Biochemist: The target is NusA, a transcription elongation factor from a Nitrososphaeria archaeon.

Target sequence: MRTPVCQFDLKSGVLCPKCEAKLRENIVSELDIKIMAALLDEEKNFIFLQKSEYIKSIELYGVIYIFIKIEEDVSQTQLSLLETRLEAKSKRKVRLFKDSDNFNEFIGSLISPARLVSITKIWLPDGTEELGLLIDSKSKMNITPDVLTEIVRLLKGKTIRTRFVSR

Starting binder: GAEERIKQFQQQLQEYEKAKLKNDDEILKALKKLKLSVKDAKKLYKSIRNQKKSEETQEQLQELKMIIVAINTAISSLENKLAQ

In silico complex, binder last:
């Protein structure tokens, strides 16, 4: 697993000066360090982690949302098993999601089993840009719209508005 | 010294590796002991890191980091055994 902090530092729990600077500069958080260490401990049990890249963890409303880039095809069953093991270690509710540089794929991963219908650009009077997401709510999202909005803001730096259609 | 404390941590790891833990009570006692040891080892690490940098202190820091990883591995192994 590729990590922004040395794996030896993560496994030991003592950071070298270079990695400690990343914590001070908020490049990584204390939550990130804790989650990365737990993921490394599980790497031998979940082979798909070996070629993955750690991106970020975010805590919202008592739930830890973990984002990793996964190069291999991974079943939802394997992701759910890893979530369960991380919950046992952290004693916190955990949700694991695939990150992607493709925004549509990223949103699709977050809102599954709901489906993204369209994305539109919205220009506000002050000249800022928002993205309008049209989501098919035939299948309910496993996260709330508020959580979705905050995750997209924090990870992608984008402001979204969600609108739902039912068929 | 620091060198003697590092050898004590290594000896604790060797005693853990030789121990045959037969029940949950023995595993829990070993876990408590190992968790205290990793806490003490991290305190020693920070103490040495605050000293004037030298070839000796850098070698001690590297050695101690390896010991801490080994203790954490032992803790993880024992916690997995308690998990059903």
């Amino acid at each position: 697993m590729r990590t922004p902090v040395c794996q030896f530092d993560l496994k030991s729990g003592v950071l070298c000066p270079k990695c400690e600077a990343k914590l001070r500069e908020n490049i990584v958080s204390e939550l990130d360090i804790k989650i990365m260490a737990a993921l490394l401990d599980e790497e031998k049990n979940f082979i798909f982690l070996q070629k993955s890249e750690y991106i970020k963890s975010i805590e919202l409303y008592g739930v830890i949302y973990i984002f990793i880039k996964i190069e291999e095809d991974v079943s939802q069953t394997q992701l759910s098993l890893l979530e369960t093991r991380l919950e046992a270690k952290s004693k916190r509710k955990v949700r694991l999601f695939k990150d992607s540089d493709n925004f549509n794929e990223f949103i699709g991963s977050l809102i599954s089993p709901a489906r993204l219908v369209s994305i539109t650009k919205i220009w506000l009077p002050d000249g800022t840009e928002e993205l309008g997401l049209l989501i098919d709510s035939k299948s309910k999202m496993n996260i709330t719209p508020d959580v979705l909005t905050e995750i997209v803001r924090l990870l992608k730096g984008k402001t979204i508005r969600t609108r739902f259609v039912s068929r | 010294g620091a060198e003697e404390r590092i050898k004590q941590f290594q000896q604790q790891l060797q005693e853990y590796e030789k121990a045959k833990l037969k029940n949950d009570d023995e595993i829990l006692k070993a876990l408590k002991k190992l968790k205290l040891s990793v806490k003490d080892a991290k305190k020693l690490y920070k103490s040495i890191r605050n000293q004037k940098k030298s070839e000796e202190t850098q070698e001690q820091l590297q050695e101690l980091k390896m010991i801490i990883v080994a203790i954490n591995t032992a803790i993880s192994s024992l916690e997995n055994k308690l998990a059903q």

How does this 84-residue minibinder sit?

Structural biologist: All the structures and binding effects here come from computation rather than measurement. The binder uses its second and third helices. On the second, Lys42 and Tyr45 rest against a target loop around Val14, while Arg49 reaches the target's Leu15 backbone and Glu20. On the third, Lys65, Met66, Ile68, Val69 and Asn72 cover the target's Phe8 to Val14 stretch, and Ser76 reaches its Asp41. Each variant is built on the template, meaning the best design so far, and compared with it.

Biochemist: The binder's Tyr45 lies against the target's Val14. Should I expect Tyr45Phe to boost binding?

Structural biologist: No, expect essentially no change. Phenylalanine keeps the Val14 contact, which suggests that the ring makes it and the hydroxyl adds little. The template stays as it is.

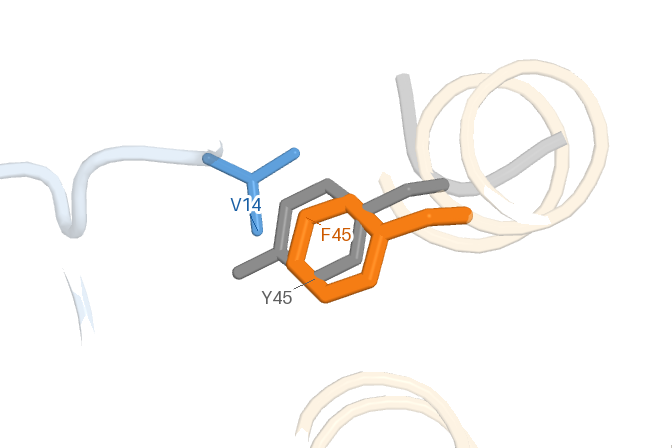
Tyr45Phe beside Val14, with the old side chain in gray, the new one in orange and the target in blue. The close-ups each come from a single predicted structure, whose polar contacts are dashed; the text goes by what most predictions agree on, which may be fewer bonds.

Biochemist: Glu59, on the binder's third helix, has no lasting contact with the target. What is the expected outcome of Glu59Gln?

Structural biologist: Likely comparable to the template, so it isn't kept. Glutamine makes no steady contact either, and removing a charge outside the interface seems to matter little.

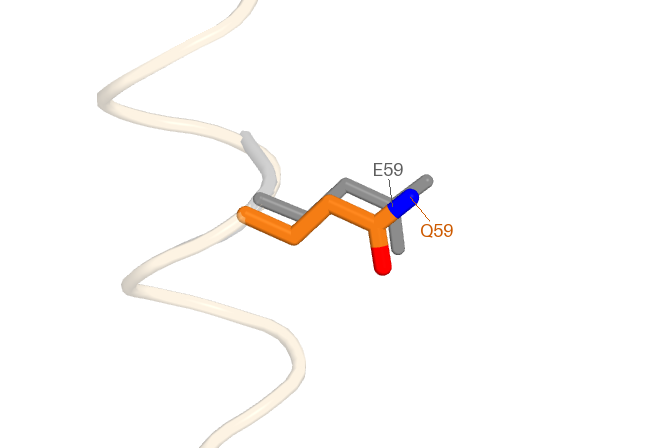
Glu59Gln, with no target residue near enough to be drawn.

Biochemist: The binder's Lys42 touches the target's Gly13 and Val14, and its Ile68 touches Ser12. Does Lys42His with Ile68Asn enhance binding?

Structural biologist: No, predicted binding drops sharply, and the binder has no reliable placement. Histidine lacks lysine's long, flexible chain, and asparagine puts a polar amide where there was hydrocarbon. Either could spoil the fit, but the pair doesn't reveal which. Both are discarded.

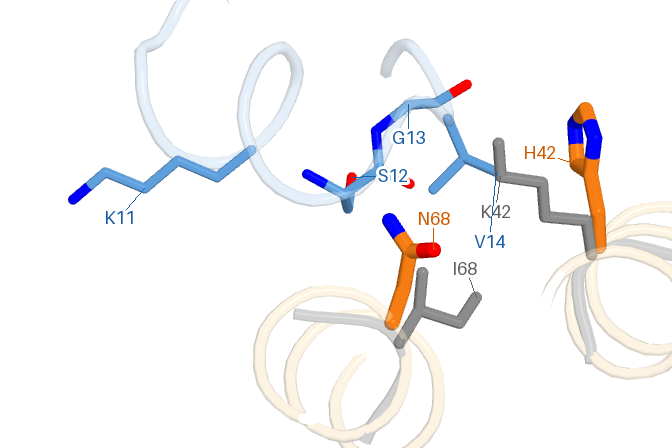
Lys42His and Ile68Asn laid onto the template's pose, near the target's Lys11, Ser12, Gly13 and Val14.

Biochemist: The binder's Lys65 runs along the target's Phe8, Asp9 and Val14, forming a salt bridge with Asp9. Which binds more tightly, Lys65Phe or the template?

Structural biologist: The template, by a wide predicted margin. The variant finds no convincing pose. Lysine offers a slim hydrocarbon stem for packing and a charged tip for Asp9. A phenyl ring cannot form that salt bridge and may also be too broad.

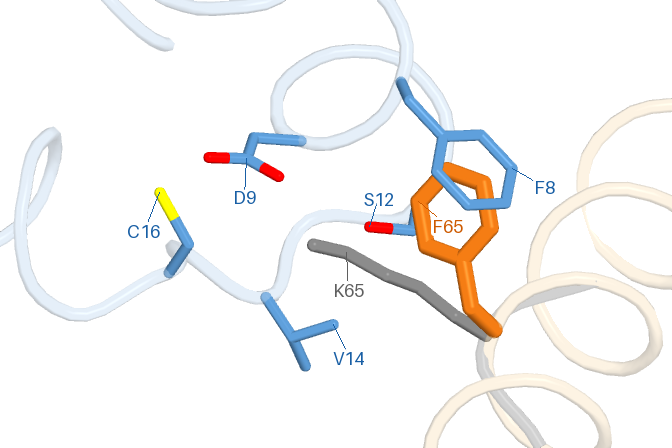
Lys65Phe overlaid on the template's pose, with the target's Phe8, Asp9, Ser12, Val14 and Cys16.

Biochemist: The binder's Ser76 hydrogen-bonds to the target's Asp41. Is Ser76Thr harmful or helpful?

Structural biologist: Harmful, by prediction, and the pose becomes uncertain, so serine stays. Threonine retains a hydroxyl, but its extra methyl might crowd the site, and its branching suits a helix less well.

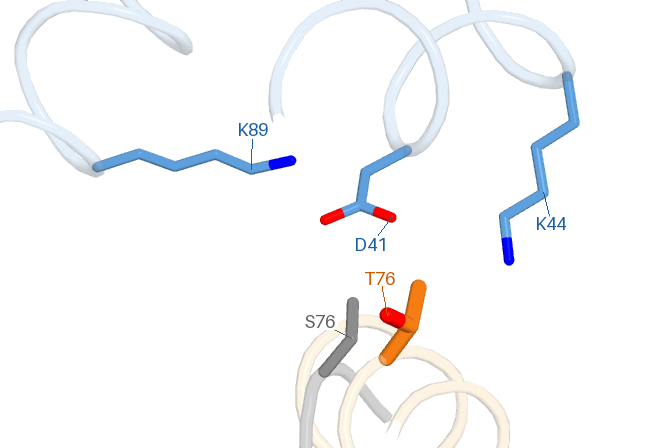
Ser76Thr near the target's Asp41, Lys44 and Lys89.

Biochemist: Take the same two binder positions, with their bonds to the target's Asp9 and Asp41. Should I expect Lys65Met plus Ser76Gly to boost binding?

Structural biologist: No, expect a steep decline, with no dependable pose. Methionine resembles lysine's stem but has no charge, while glycine loses the hydroxyl and tends to loosen helices. Their shares can't be separated, and neither goes forward.

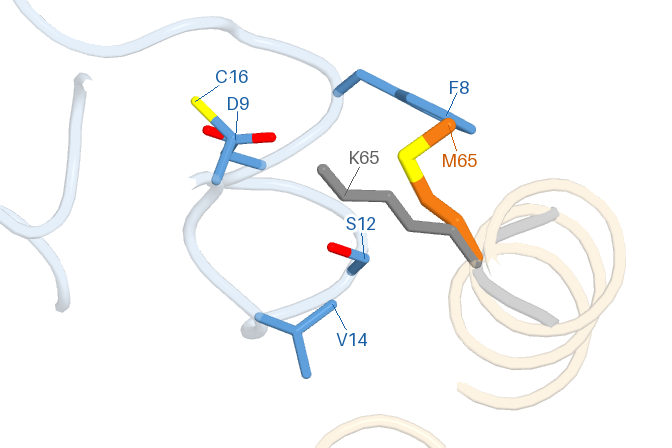
Lys65Met placed on the template's pose, among the target's Phe8, Asp9, Ser12, Val14 and Cys16.

Biochemist: Leu31 and Lys46, both on the binder's second helix, make no steady target contact. What is the expected outcome of Leu31Lys with Lys46Tyr?

Structural biologist: Likely improved, and this variant becomes the template. Tyr46 now leans on the target's Val14, while Lys31 stays clear of the interface. An additional ring covering that exposed nonpolar side chain is a plausible reason, though no variant separates the two swaps.

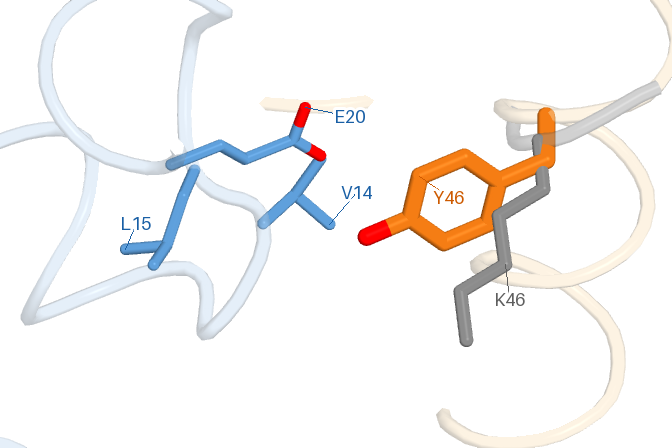
Lys46Tyr with the target's Val14, Leu15 and Glu20.

Biochemist: In this template, the binder's Lys65 still meets the target's Phe8, Val14 and Asp9, and its Asn80 hydrogen-bonds to Arg85. Does Lys65Phe with Asn80Ile enhance binding?

Structural biologist: No, it is predicted to reduce binding greatly, leaving no trustworthy pose, so the template holds. Both swaps replace a polar partner with hydrocarbon. Lys65Phe was already very costly alone, so this says little about isoleucine at 80.

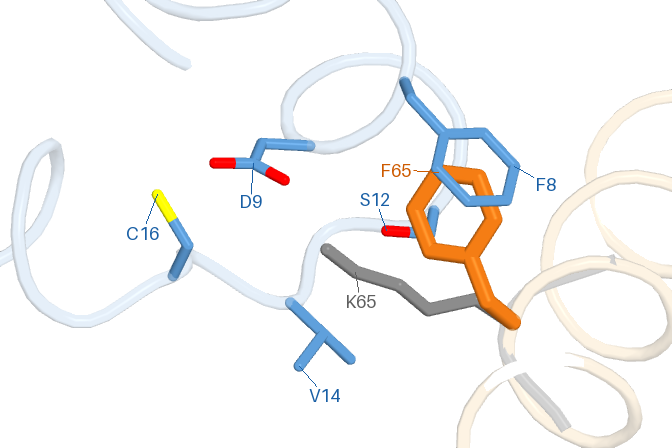
Lys65Phe superimposed on the template's pose, beside the target's Phe8, Asp9, Ser12, Val14 and Cys16.

Biochemist: The binder's Ile68 rests on the target's Ser12. Compare Ile68Leu with the template: which binds more tightly?

Structural biologist: The variant is predicted to, and it takes over as template. Leu68 touches the target's Val14 as well as Ser12. Nearby, the binder's Lys42 gains a hydrogen bond to the Gly13 backbone, Asn72 gains one to the Ser12 backbone, and Lys65 now contacts Ser12. Leucine is the same size as isoleucine but branches farther from the backbone, which probably lets the helix settle more snugly.

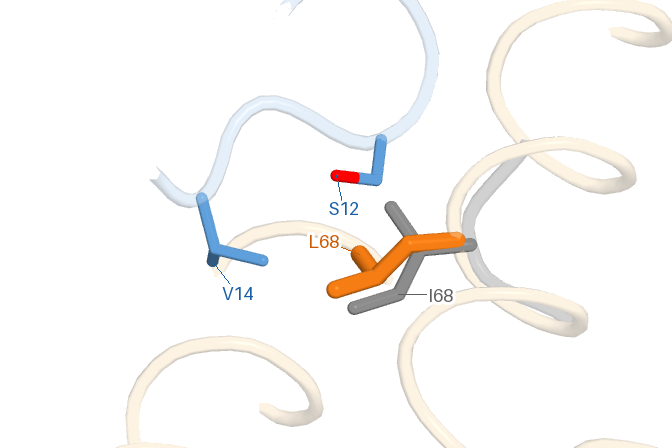
Ile68Leu with the target's Ser12 and Val14.

Biochemist: The binder's Lys65 now touches the target's Phe8, Ser12 and Val14 and pairs with Asp9, while Asn72 bonds to the backbone of Lys11 and Ser12. Is Lys65Leu with Asn72Ser harmful or helpful?

Structural biologist: Very harmful in the prediction, with no clear docking position, so both are dropped. Leucine cannot pair with Asp9, and serine may be too short to reach the target's backbone. Either loss could be responsible.

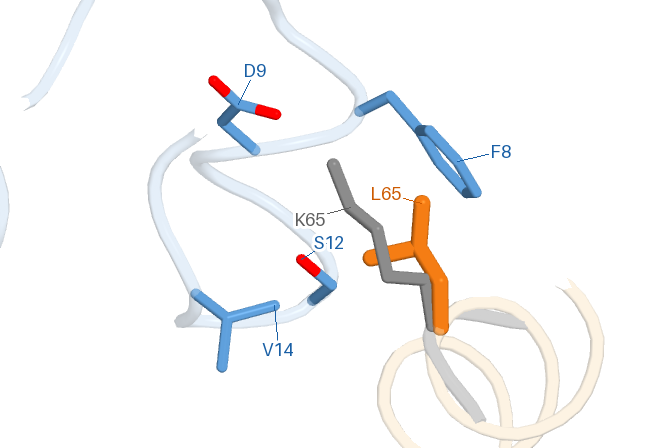
Lys65Leu laid onto the template's pose, near the target's Phe8, Asp9, Ser12 and Val14.

Biochemist: Toward the end of the binder's third helix, Ser77 has no steady partner, and Asn80 bonds to the target's Arg85. Should I expect Ser77Asp with Asn80Asp to boost binding?

Structural biologist: Yes, a boost is likely, and both swaps enter the template. Each aspartate forms a salt bridge with the target's Lys44, and Asp80 forms another with Arg85. The binder's Ser76 now bonds to Lys44 too, and its Glu79 pairs with the target's Lys89. Matching this basic patch apparently outweighs two drawbacks: Asp80 sits near the target's like-charged Glu42, and the binder's Lys42 loses its bond to Gly13. The credit belongs to the pair.

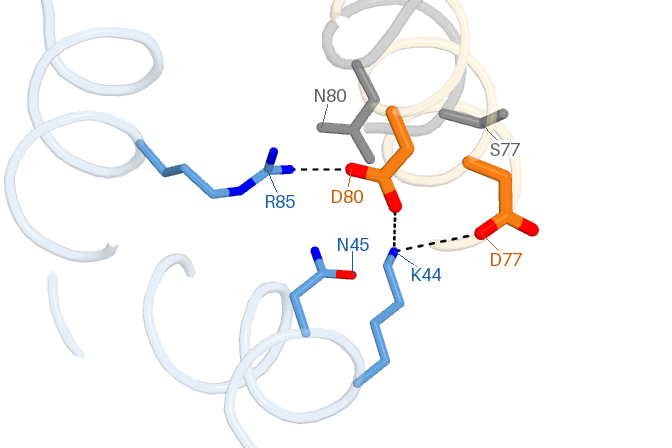
Ser77Asp and Asn80Asp with the target's Lys44, Asn45 and Arg85.

Biochemist: With the binder's Ser76 bonded to the target's Lys44, what is the expected outcome of Ser76Arg?

Structural biologist: Likely impaired, so it isn't adopted. Arginine lies against the target's Asp41 and makes a salt bridge with it, but it also brings positive charge close to Lys44, and the binder's Glu79 loses its link to Lys89. One new ion pair seems not to cover those costs. Together with the threonine result, this suggests the site prefers serine's small size.

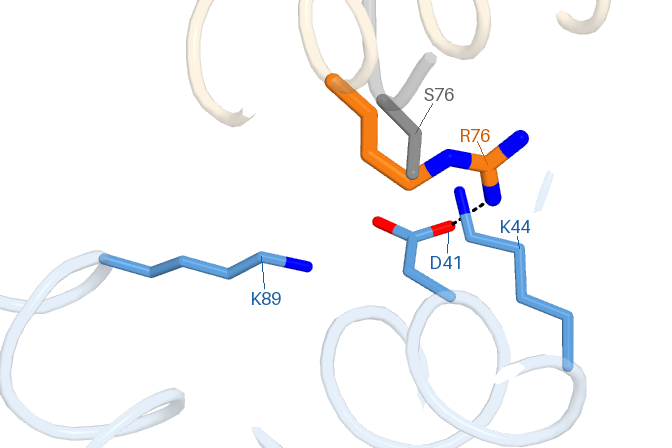
Ser76Arg among the target's Asp41, Lys44 and Lys89.

Biochemist: The binder's Leu68 contacts the target's Ser12 and Val14, and its Ala83 just grazes Arg85. Does Leu68Lys with Ala83Arg enhance binding?

Structural biologist: No, the predicted loss is large and the pose is unresolved. Lysine would put a charge against the target's nonpolar Val14, and arginine could repel its Arg85. Either or both may be at fault, and the template is unchanged.

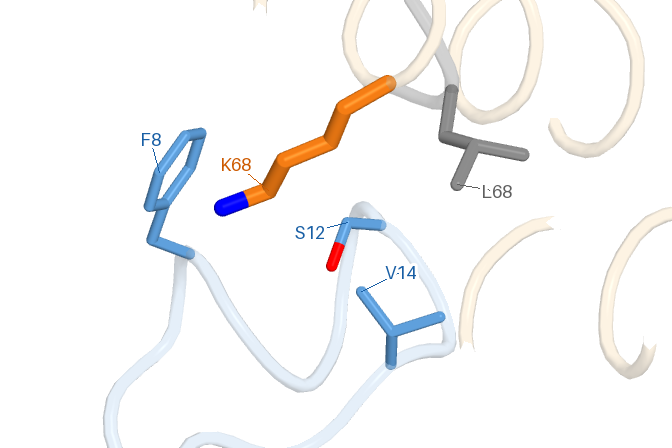
Leu68Lys overlaid on the template's pose, with the target's Phe8, Ser12 and Val14.

Biochemist: The binder's Tyr45 still lies against the target's Val14, now alongside Tyr46. Which binds more tightly, Tyr45Phe on this template or the template itself?

Structural biologist: Neither; they look equivalent in the prediction, so tyrosine stays. The ring again keeps its Val14 contact. Farther off, the binder's Ser76 picks up a contact with the target's Asp41, and Asp77 loses its salt bridge to Lys44, shifts that have no obvious link to the missing hydroxyl.

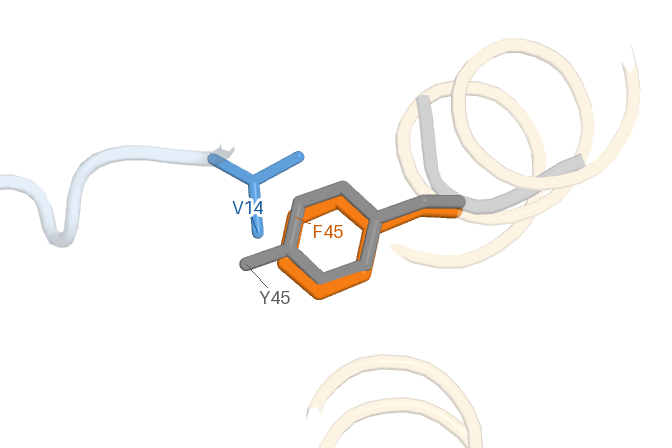
Tyr45Phe next to the target's Val14.

Biochemist: The binder's Met66 touches the target's Phe8, and Leu68 sits over Ser12 and Val14. Is Met66Phe with Leu68Tyr harmful or helpful?

Structural biologist: Strongly harmful, as modelled, with no credible pose, so neither is kept. Two rigid rings may be too bulky for this closely fitted surface, though their separate effects are unknown.

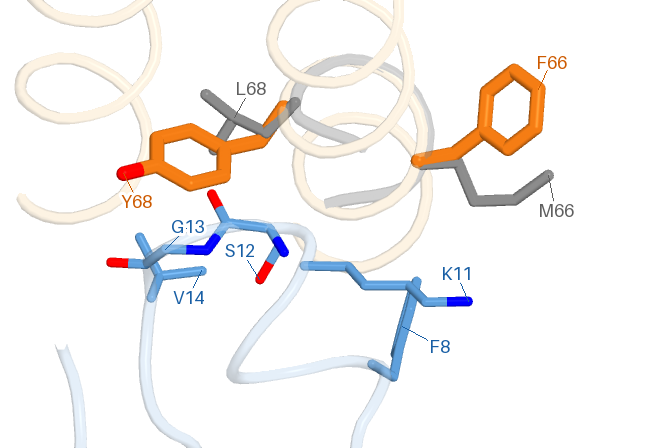
Met66Phe and Leu68Tyr placed on the template's pose, near the target's Phe8, Lys11, Ser12, Gly13 and Val14.

Biochemist: Which design comes out best overall?

Structural biologist: The one carrying Leu31Lys, Lys46Tyr, Ile68Leu, Ser77Asp and Asn80Asp. It is predicted to bind far better than the starting design, and its modelled interface is confident.

Final binder: GAEERIKQFQQQLQEYEKAKLKNDDEILKAKKKLKLSVKDAKKLYYSIRNQKKSEETQEQLQELKMILVAINTAISDLEDKLAQ

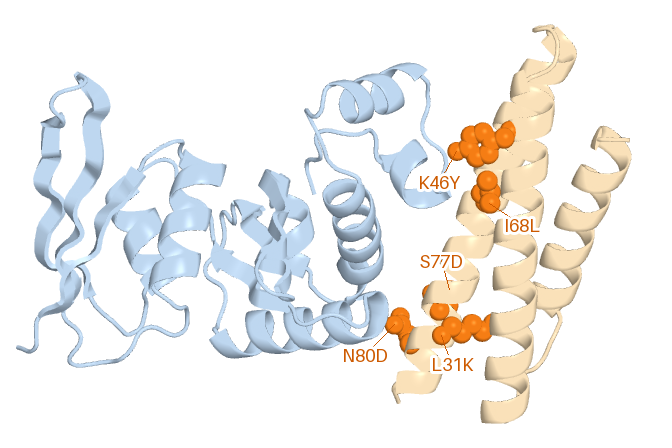
The whole final complex, with the target in pale blue, the binder in pale orange and the side chains that differ from the start as orange spheres.

Biochemist: So what does this target want from a binder?

Structural biologist: The predictions favor close packing around the target's Phe8, Ser12 and Val14. On the binder, that means tyrosine or phenylalanine at 45, leucine at 68 and probably tyrosine at 46, with Lys42, Gln62, Met66 and Val69 completing the surface. They favor lysine at 65 to pair with the target's Asp9. The binder's Arg49 and Asn72 supply hydrogen bonds to the target's backbone, and Arg49 also pairs with Glu20, though neither was changed alone. Farther along, they favor a small serine at 76 and acidic side chains at 77, 79 and 80, facing the target's Lys44, Arg85 and Lys89.

They argue against uncharged replacements at binder position 65, larger residues at 76 and added positive charge near the target's basic patch. Polar, charged or aromatic residues at 68 also look risky, although each was tried only alongside another swap.